# Editing a minibinder against a SUI1 homolog

The target is the protein translation factor SUI1 homolog from the TACK group.

Target sequence: MGEVCSTCGLPNDLCVCGEIEKEQQRIRIRLETRKFNRSNTVVDGMEDKITKISDIAQKLKNFCACGGTSKNEQIMLQGDHRERVREFLIKKLGYPAENIEIQ

Starting binder sequence: SSKKDILITAVKPFLALLKLRKKKIENDEKKKKQAKELQDMIDQLDKLLKEVEKKDEVDQDEFDEYKKQYDKVLKQYKDFRKKYADN

The two are predicted to dock like this:
């Protein structure tokens, strides 16, 4: 059976809590302008219930090959990575496309 | 039995998830194929749930077989999400 889910008590290989969470979240991806014509990609709408936002931030930093951090339930990446972030969330992490908005 | 209870507790929320997703798209004429694929997954889980509910007890061999059926549908759903990721 393996390790159990702390939310529903089922073995992790039977648990769909993460799939339910992804179906319910509304993710927003926006650009914030910095000094010297630099930009940050900001991702919000995620919650630290089942999926840790810091883990997603690390995966995004690796995928986009950029610096970044997670704070206040937001992920901030250096540069304009809005489309790559959307691609990763959908294709690699399985978020529904209709739940993601680039602003 | 404990194994029976585990199976029922796993299947019911997954069945609810599939039904919710189908309901979101069932009236969209452009997504009829998606709705049909979701309905097929729903039918498989509903059949599994009814079979498990009929049993007084589920032994390990039966549990392993039902888990294979559950895992098959879960894989179908994950493949479905990839297939229709762009709508």
């Amino acid at each position: 059976m393996g390790e159990v889910c702390s939310t529903c008590g089922l073995p992790n290989d039977l648990c769909v809590c993460g799939e339910i969470e992804k179906e319910q979240q509304r993710i927003r991806i926006r650009l914030e302008t910095r000094k010297f014509n630099r930009s940050n990609t900001v991702v919000d709408g995620m919650e630290d219930k089942i999926t840790k936002i810091s883990d997603i931030a690390q995966k995004l930093k690796n995928f986009c090959a950029c610096g970044g951090t997670s704070k206040n339930e937001q992920i901030m990446l250096q540069g304009d990575h809005r489309e790559r972030v959307r691609e990763f969330l959908i294709k690699k992490l399985g978020y529904p496309a209709e739940n993601i908005e680039i602003q | 039995s404990s194994k029976k209870d585990i199976l029922i507790t796993a299947v019911k929320p997954f069945l609810a998830l599939l039904k919710l997703r189908k309901k979101k798209i069932e009236n969209d004429e452009k997504k009829k194929k998606q709705a049909k694929e979701l309905q097929d997954m729903i039918d498989q889980l509903d059949k599994l749930l009814k079979e498990v509910e009929k049993k007084d007890e589920v032994d390990q061999d039966e549990f392993d077989e039902y888990k294979k059926q559950y895992d098959k549908v879960l894989k179908q759903y994950k493949d479905f999400r990839k297939k229709y990721a762009d709508n």

Every structure and outcome here comes from computation, and no affinity is measured.

## Variant 1: R21D and K24H

Q: With the starting design as the parent, what do R21D and K24H do in the binder's first helix?

A: Predicted affinity is much lower. In the parent, R21 forms salt bridges with the target's E23 and E98, and K24 also pairs with E23. The variant has no reliable pose, so its contacts are unknown. Removing both positive charges and adding a negative one probably suits this acidic patch poorly.

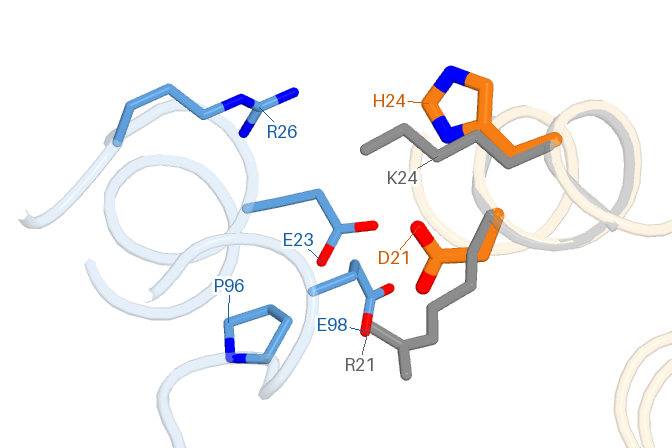
R21D and K24H laid onto the parent's pose near target E23, R26, P96 and E98, with old side chains gray, new ones orange and target residues blue. The close-ups each come from a single predicted structure, whose polar contacts are dashed; the text goes by what most predictions agree on, which may be fewer bonds.

## Variant 2: F63Y and Y70R

Q: How does the binder fare with F63Y and Y70R in its third helix?

A: Predicted binding is reduced. Position 63 only grazes the target's L14 with either ring. Y70 rests against that leucine and hydrogen-bonds to its backbone. R70 keeps both interactions and adds a bond to the backbone of target D13, so the contacts do not explain the decline.

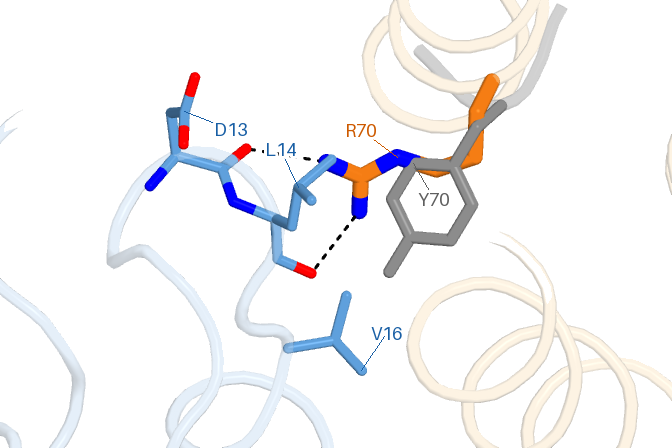
Y70R beside target D13, L14 and V16.

## Variant 3: L17A and A85Q

Q: What follows from L17A in the first helix and A85Q in the binder's tail?

A: The variant has lower predicted affinity and cannot be placed with confidence. The parent's L17 lies against E19, I20 and E23 on a target helix, while A85 merely brushes target I90 and A97. Alanine is probably too short to cover the leucine's surface, although the tail edit may also contribute.

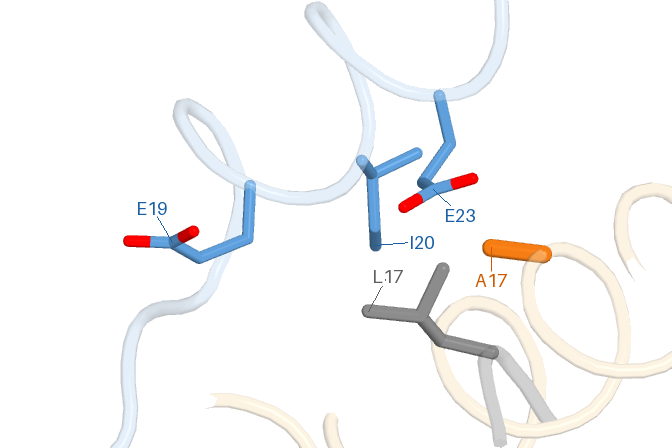
L17A with target E19, I20 and E23.

## Variant 4: R21H and R81Y

Q: What if two binder arginines give way to rings, through R21H and R81Y?

A: Predicted binding is sharply reduced, and no dependable pose emerges. In the parent's third helix, R81 pairs with the target's E19, leans on loop residue G94 and hydrogen-bonds to its backbone. R21 pairs with target E23 and E98. Neither replacement is normally charged, so weaker attraction to these glutamates is a plausible cause.

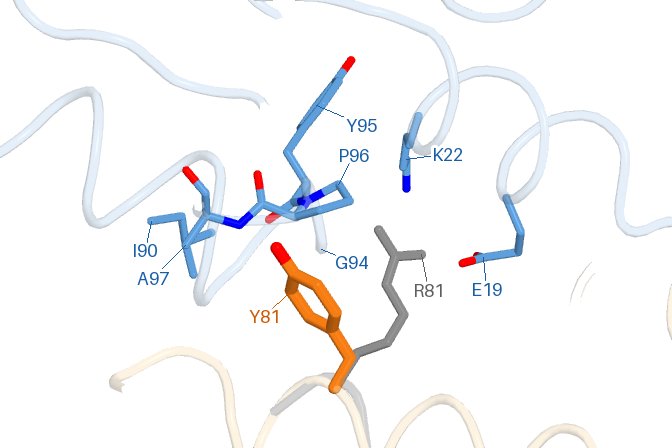
R81Y laid onto the parent's pose among target E19, K22, G94 and P96.

## Variant 5: A10Y and L74E

Q: What is the effect of A10Y in the first helix with L74E in the third?

A: Predicted affinity is far lower, with the binder's placement left uncertain. Both original residues make only glancing contact, A10 with target L10 and L14, and L74 with target D13 and V16. Light contact need not mean spare room: tyrosine may crowd the leucines, while glutamate may be repelled by D13.

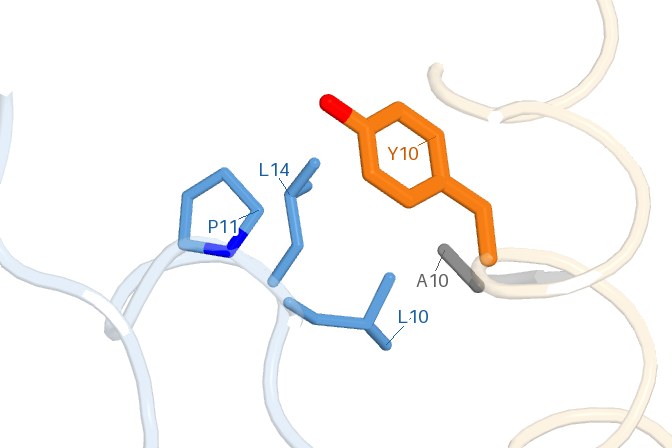
A10Y near target L10, P11 and L14.

## Variant 6: R21Q and K78M

Q: How do the uncharged replacements R21Q and K78M affect the binder?

A: They reduce predicted binding and leave no trustworthy pose. K78, in the third helix, only skims the target's E19. Glutamine at 21 can donate hydrogen bonds but cannot recreate the salt bridges to target E23 and E98. Aspartate, histidine and glutamine have now each accompanied a decline, suggesting that R21 matters, though it never changes alone.

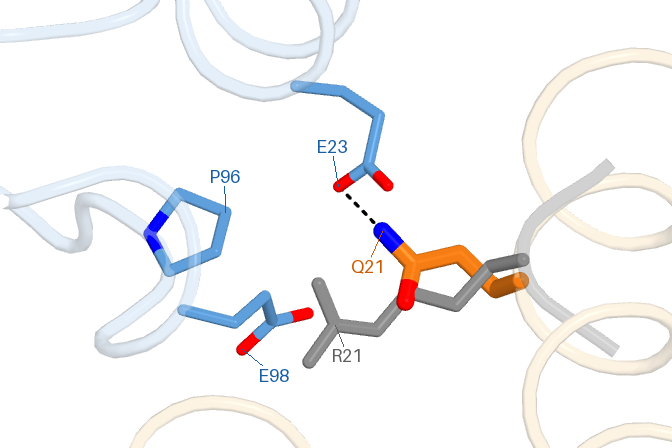
R21Q facing target E23, P96 and E98.

## Variant 7: F14I and R81N

Q: What comes of combining F14I in the first helix with R81N in the third?

A: Predicted affinity ends up much lower, and the modelled complex is unreliable. The parent's F14 sits against target V16. Isoleucine is also hydrophobic, but it branches close to the backbone and may fit differently. Asparagine at 81 is short and lacks the charge that pairs with target E19. Either edit could be responsible.

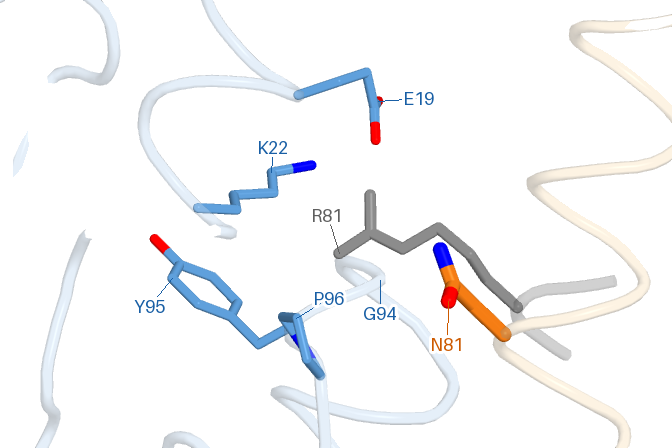
R81N near target E19, K22 and G94.

## Variant 8: F14R and K67E

Q: How does the binder respond to F14R and K67E?

A: Predicted binding is greatly reduced, with no clear pose. In the parent's third helix, K67 forms a salt bridge with target D13 and lies along target L14. Glutamate would turn that attraction into repulsion, while arginine at binder position 14 would bring a charge to the nonpolar target V16. Both are plausible mismatches.

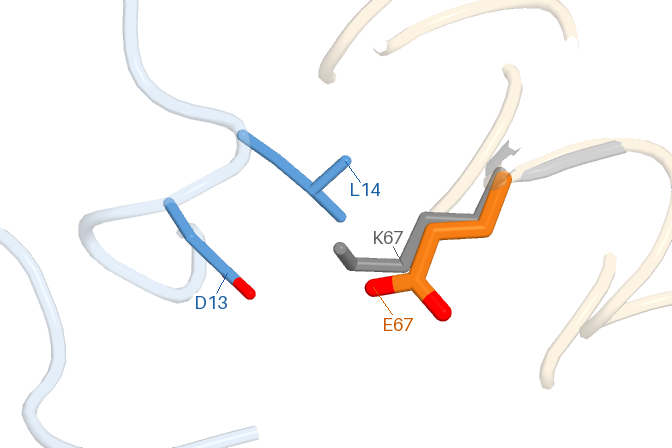
K67E laid onto the parent's pose beside target D13 and L14.

## Variant 9: R81Q and D86E

Q: What happens with R81Q and, in the tail, D86E?

A: Predicted binding is essentially unchanged, so the parent stays. Q81 trades the salt bridge with target E19 for a hydrogen bond and lets go of target G94. Where D86 scarcely reaches the target's K91, the longer E86 lies against it and forms a salt bridge. The effects may offset each other, but a charge at 81 appears dispensable here.

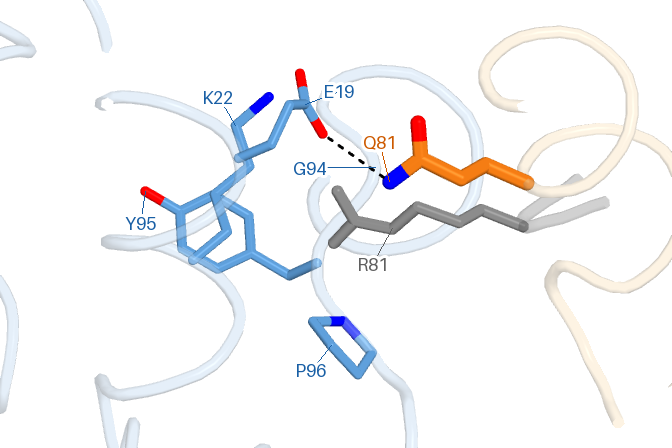
R81Q with target E19, K22 and G94.

## Variant 10: L17I and N87T

Q: What do L17I and N87T, at the binder's last residue, do together?

A: Predicted affinity holds about level, and neither edit is kept. I17 preserves leucine's contacts with target E19, I20 and E23 and adds V16, which the binder's P13 now also meets. T87 loses asparagine's faint touch on target A97 and E98. Set beside L17A, this suggests that hydrophobic bulk at 17 matters more than its exact shape.

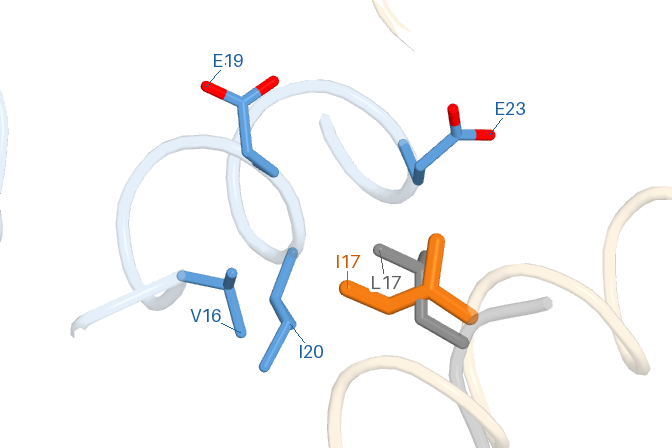
L17I against target V16, E19, I20 and E23.

## Variant 11: F14L and Y77W

Q: What results from F14L in the first helix and Y77W in the third?

A: Predicted binding is improved, and this variant becomes the parent. Y77 only brushes target E19 and E23, whereas W77 lies against E19 and hydrogen-bonds to it. The binder's new L14 has less contact with target V16 than phenylalanine does. R21 also loses its bridge to target E98, and R81 its bond to the backbone of target G94.

Tryptophan offers both a broad surface and an NH donor, a good match for a glutamate. It is the likelier source of the gain, though the edits are not separated.

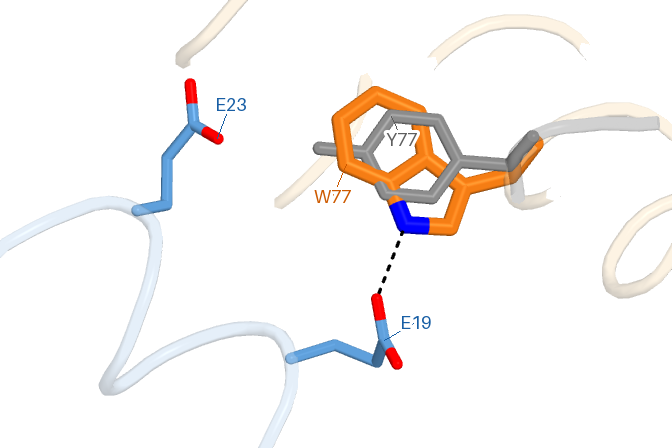
Y77W beside target E19 and E23.

## Variant 12: A10R and Y70F

Q: How does the new parent take A10R and Y70F?

A: Its predicted affinity becomes far lower, and the pose is no longer dependable. The parent's A10 nestles against target L10, where arginine, like tyrosine earlier, may be too large. Phenylalanine at 70 keeps the ring but lacks the hydroxyl that can bond to the backbone of target L14. The two effects cannot be told apart.

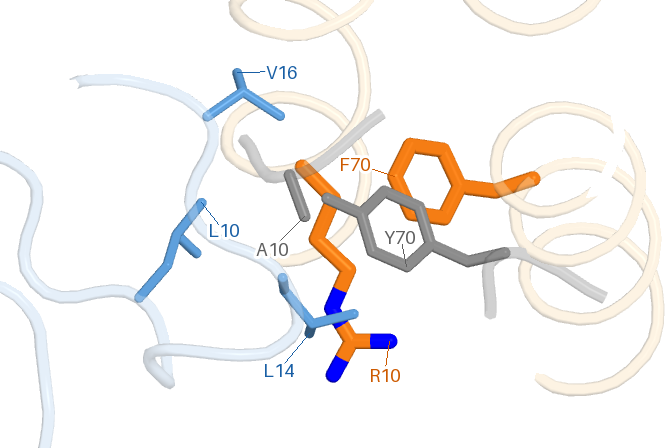
A10R and Y70F near target L10, L14 and V16.

## Variant 13: K24L and F63Y

Q: What changes when the binder carries K24L and F63Y?

A: Predicted binding stays about the same, and the parent is retained. K24 makes a salt bridge and a backbone hydrogen bond with target E23, while L24 settles on the target loop at P96. Y63 just grazes target L14. Elsewhere, binder L20 meets target Q24, R21 meets target P96, and K31 pairs with target E98. These new contacts may compensate for the lost polar ones.

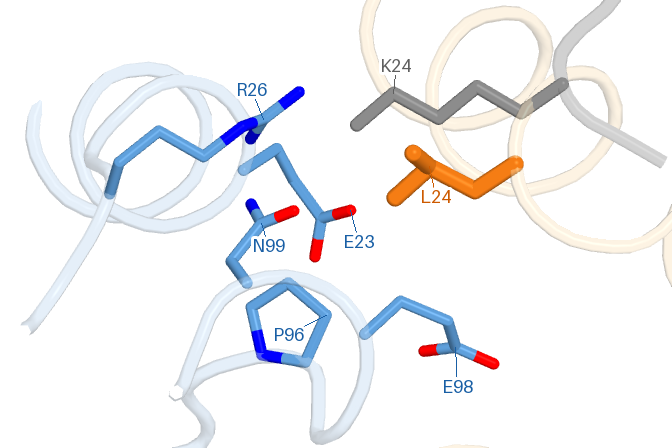
K24L among target E23, P96, E98 and N99.

## Variant 14: A10P and L14F

Q: What if A10P is paired with L14F, which restores the starting residue?

A: Predicted affinity is lower. P10 keeps alanine's contact with target L10 and adds target L14, F14 closes up on target V16 again, and R81 regains its bond to target G94. These added contacts do not account for the outcome. Proline lacks the backbone NH that a helix uses and may distort it, though the return to phenylalanine could also matter.

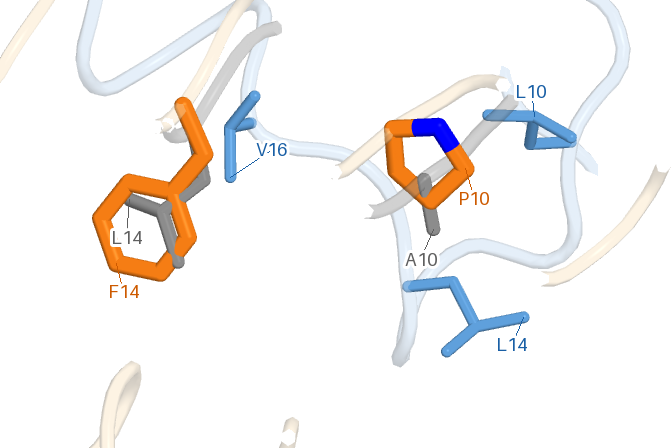
A10P and L14F with target L10, L14 and V16.

## Variant 15: K24R and R81S

Q: Where do K24R and R81S leave the binder?

A: Predicted binding is effectively unchanged, so both edits are dropped. R24 keeps lysine's interactions with target E23 and also lies against target E98, forming a salt bridge. S81 gives up the bridge to target E19 but bonds to the backbone of target G94, and it no longer holds a positive charge near target K22. Binder A85 gains a backbone bond with target A97. Gains and losses seem to balance.

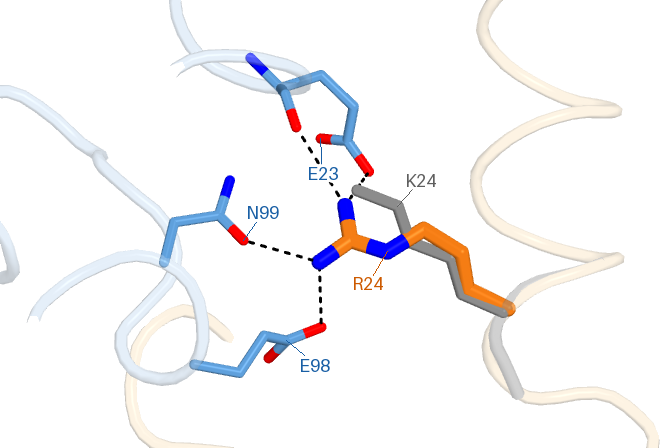
K24R near target E23, E98 and N99.

## Variant 16: P13N and R81K

Q: What is the result of P13N in the first helix with R81K in the third?

A: Predicted affinity is higher, and both edits pass into the parent. Like proline, N13 only skims target V16 and I20, though it now brushes target C8 and L10 too. K81 keeps the salt bridge to target E19 while leaving target G94 and avoiding arginine's close approach to the like-charged target K22. Binder I6, L20 and W77 gain contact with target L10, Q24 and E23, respectively.

Removing proline may let the helix seat better, and lysine may ease repulsion. Neither explanation is tested alone.

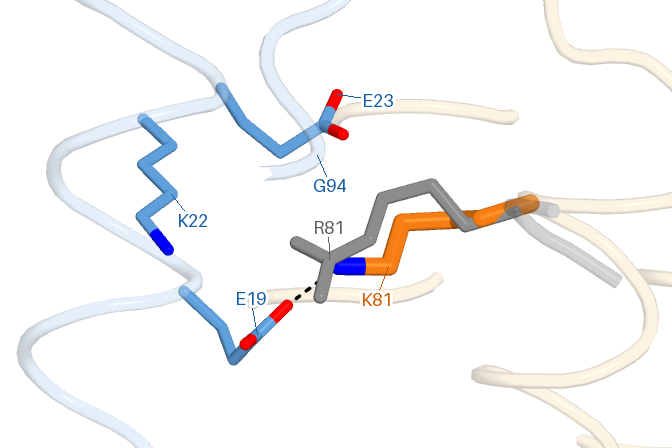
R81K with target E19, K22, E23 and G94.

## Variant 17: T9L and K24L

Q: How do T9L and K24L, both in the first helix, affect this parent?

A: They improve predicted binding and are carried forward. L9 touches target L10 as threonine does, but with a larger nonpolar side chain that also suits a helix better. L24 exchanges lysine's bonds to target E23 for contact with target P96 and N99. Binder A10 now rests on target L14, and binder L20 and R21 on target E23.

K24L brings no clear gain in variant 13, so the benefit may come from T9L or depend on the changed parent.

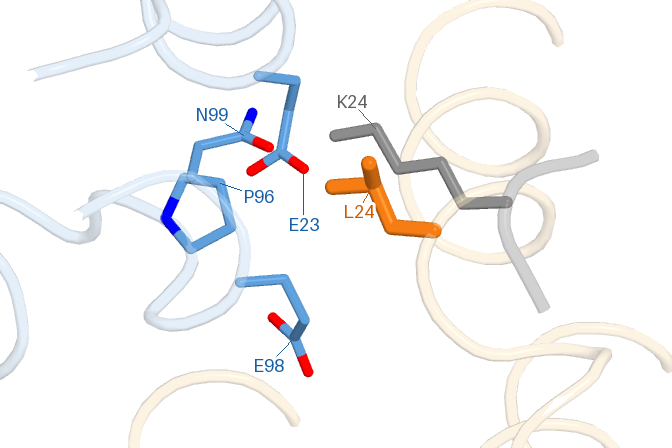
K24L beside target E23, P96, E98 and N99.

## Variant 18: I25V and F63Y

Q: What does I25V in the first helix do alongside F63Y?

A: Predicted affinity is about the same, and the parent stands. I25 lies against target E98, which the shorter valine only just reaches. Position 63 stays at the fringe of target L14 with either ring. Close contact from position 25 therefore seems to contribute little.

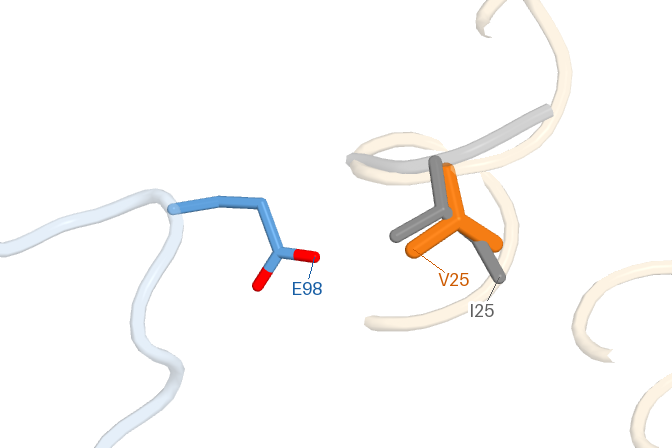
I25V next to target E98.

## Variant 19: L15I and F63Y

Q: And what of L15I, also in the first helix, together with F63Y?

A: Predicted binding shows no real change, and neither edit is adopted. Position 15 has no lasting contact with the target as leucine or isoleucine, and Y63 again only brushes target L14. F63Y has now appeared repeatedly without effect, which points to Y70R as the likelier cause of the decline in variant 2.

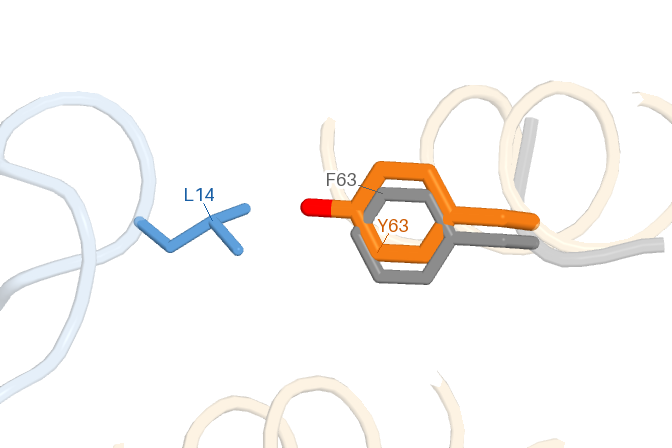
F63Y near target L14.

## The best design

Variant 17 is the best overall. It carries T9L, P13N, F14L, K24L, Y77W and R81K, its interface is modelled with confidence, and its predicted affinity is much higher than the starting design's.

Final binder sequence: SSKKDILILAVKNLLALLKLRKKLIENDEKKKKQAKELQDMIDQLDKLLKEVEKKDEVDQDEFDEYKKQYDKVLKQWKDFKKKYADN

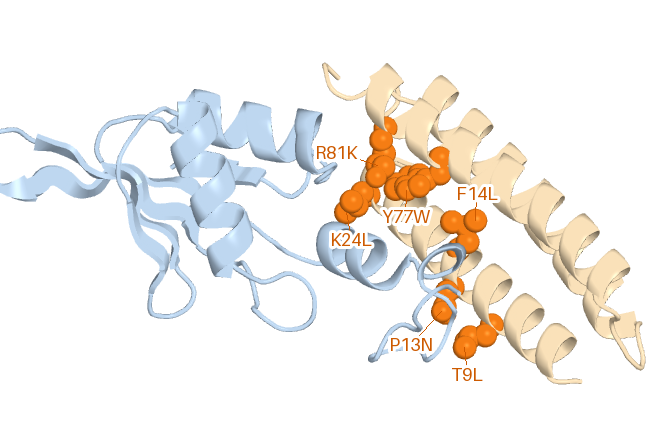
The whole final complex, with the target pale blue, the binder pale orange and side chains that differ from the start as orange spheres.

## What this target wants from a binder

The predictions favor a largely hydrophobic face on the binder's first helix. I6, L9 and a small A10 cover target L10, with A10 also reaching target L14. Leucine or isoleucine at 17 spans target V16, E19, I20 and E23. Binder L20 meets target E23 and Q24, and L24 rests on target P96 and N99, although lysine and arginine are also tolerated at 24.

Around this face, the models favor complementary charges: binder R21 with target E23, K31 with E98, K67 with D13, K81 with E19, and D86 with K91. The charge at 81 is negotiable, since glutamine and serine both appear without a net loss. On the third helix, aromatic hydrogen-bond donors suit the target, with Y70 at the backbone of target L14 and W77 at target E19.

The predictions argue against bulky residues or proline at binder position 10, isoleucine or arginine at 14, alanine at 17, replacing R21 or Y70, and acidic residues at 67 or 74 near target D13. Because edits come in pairs, these preferences are inferences. Extra contacts alone do not guarantee higher predicted affinity, and conservative edits at 15, 25 and 63 offer little.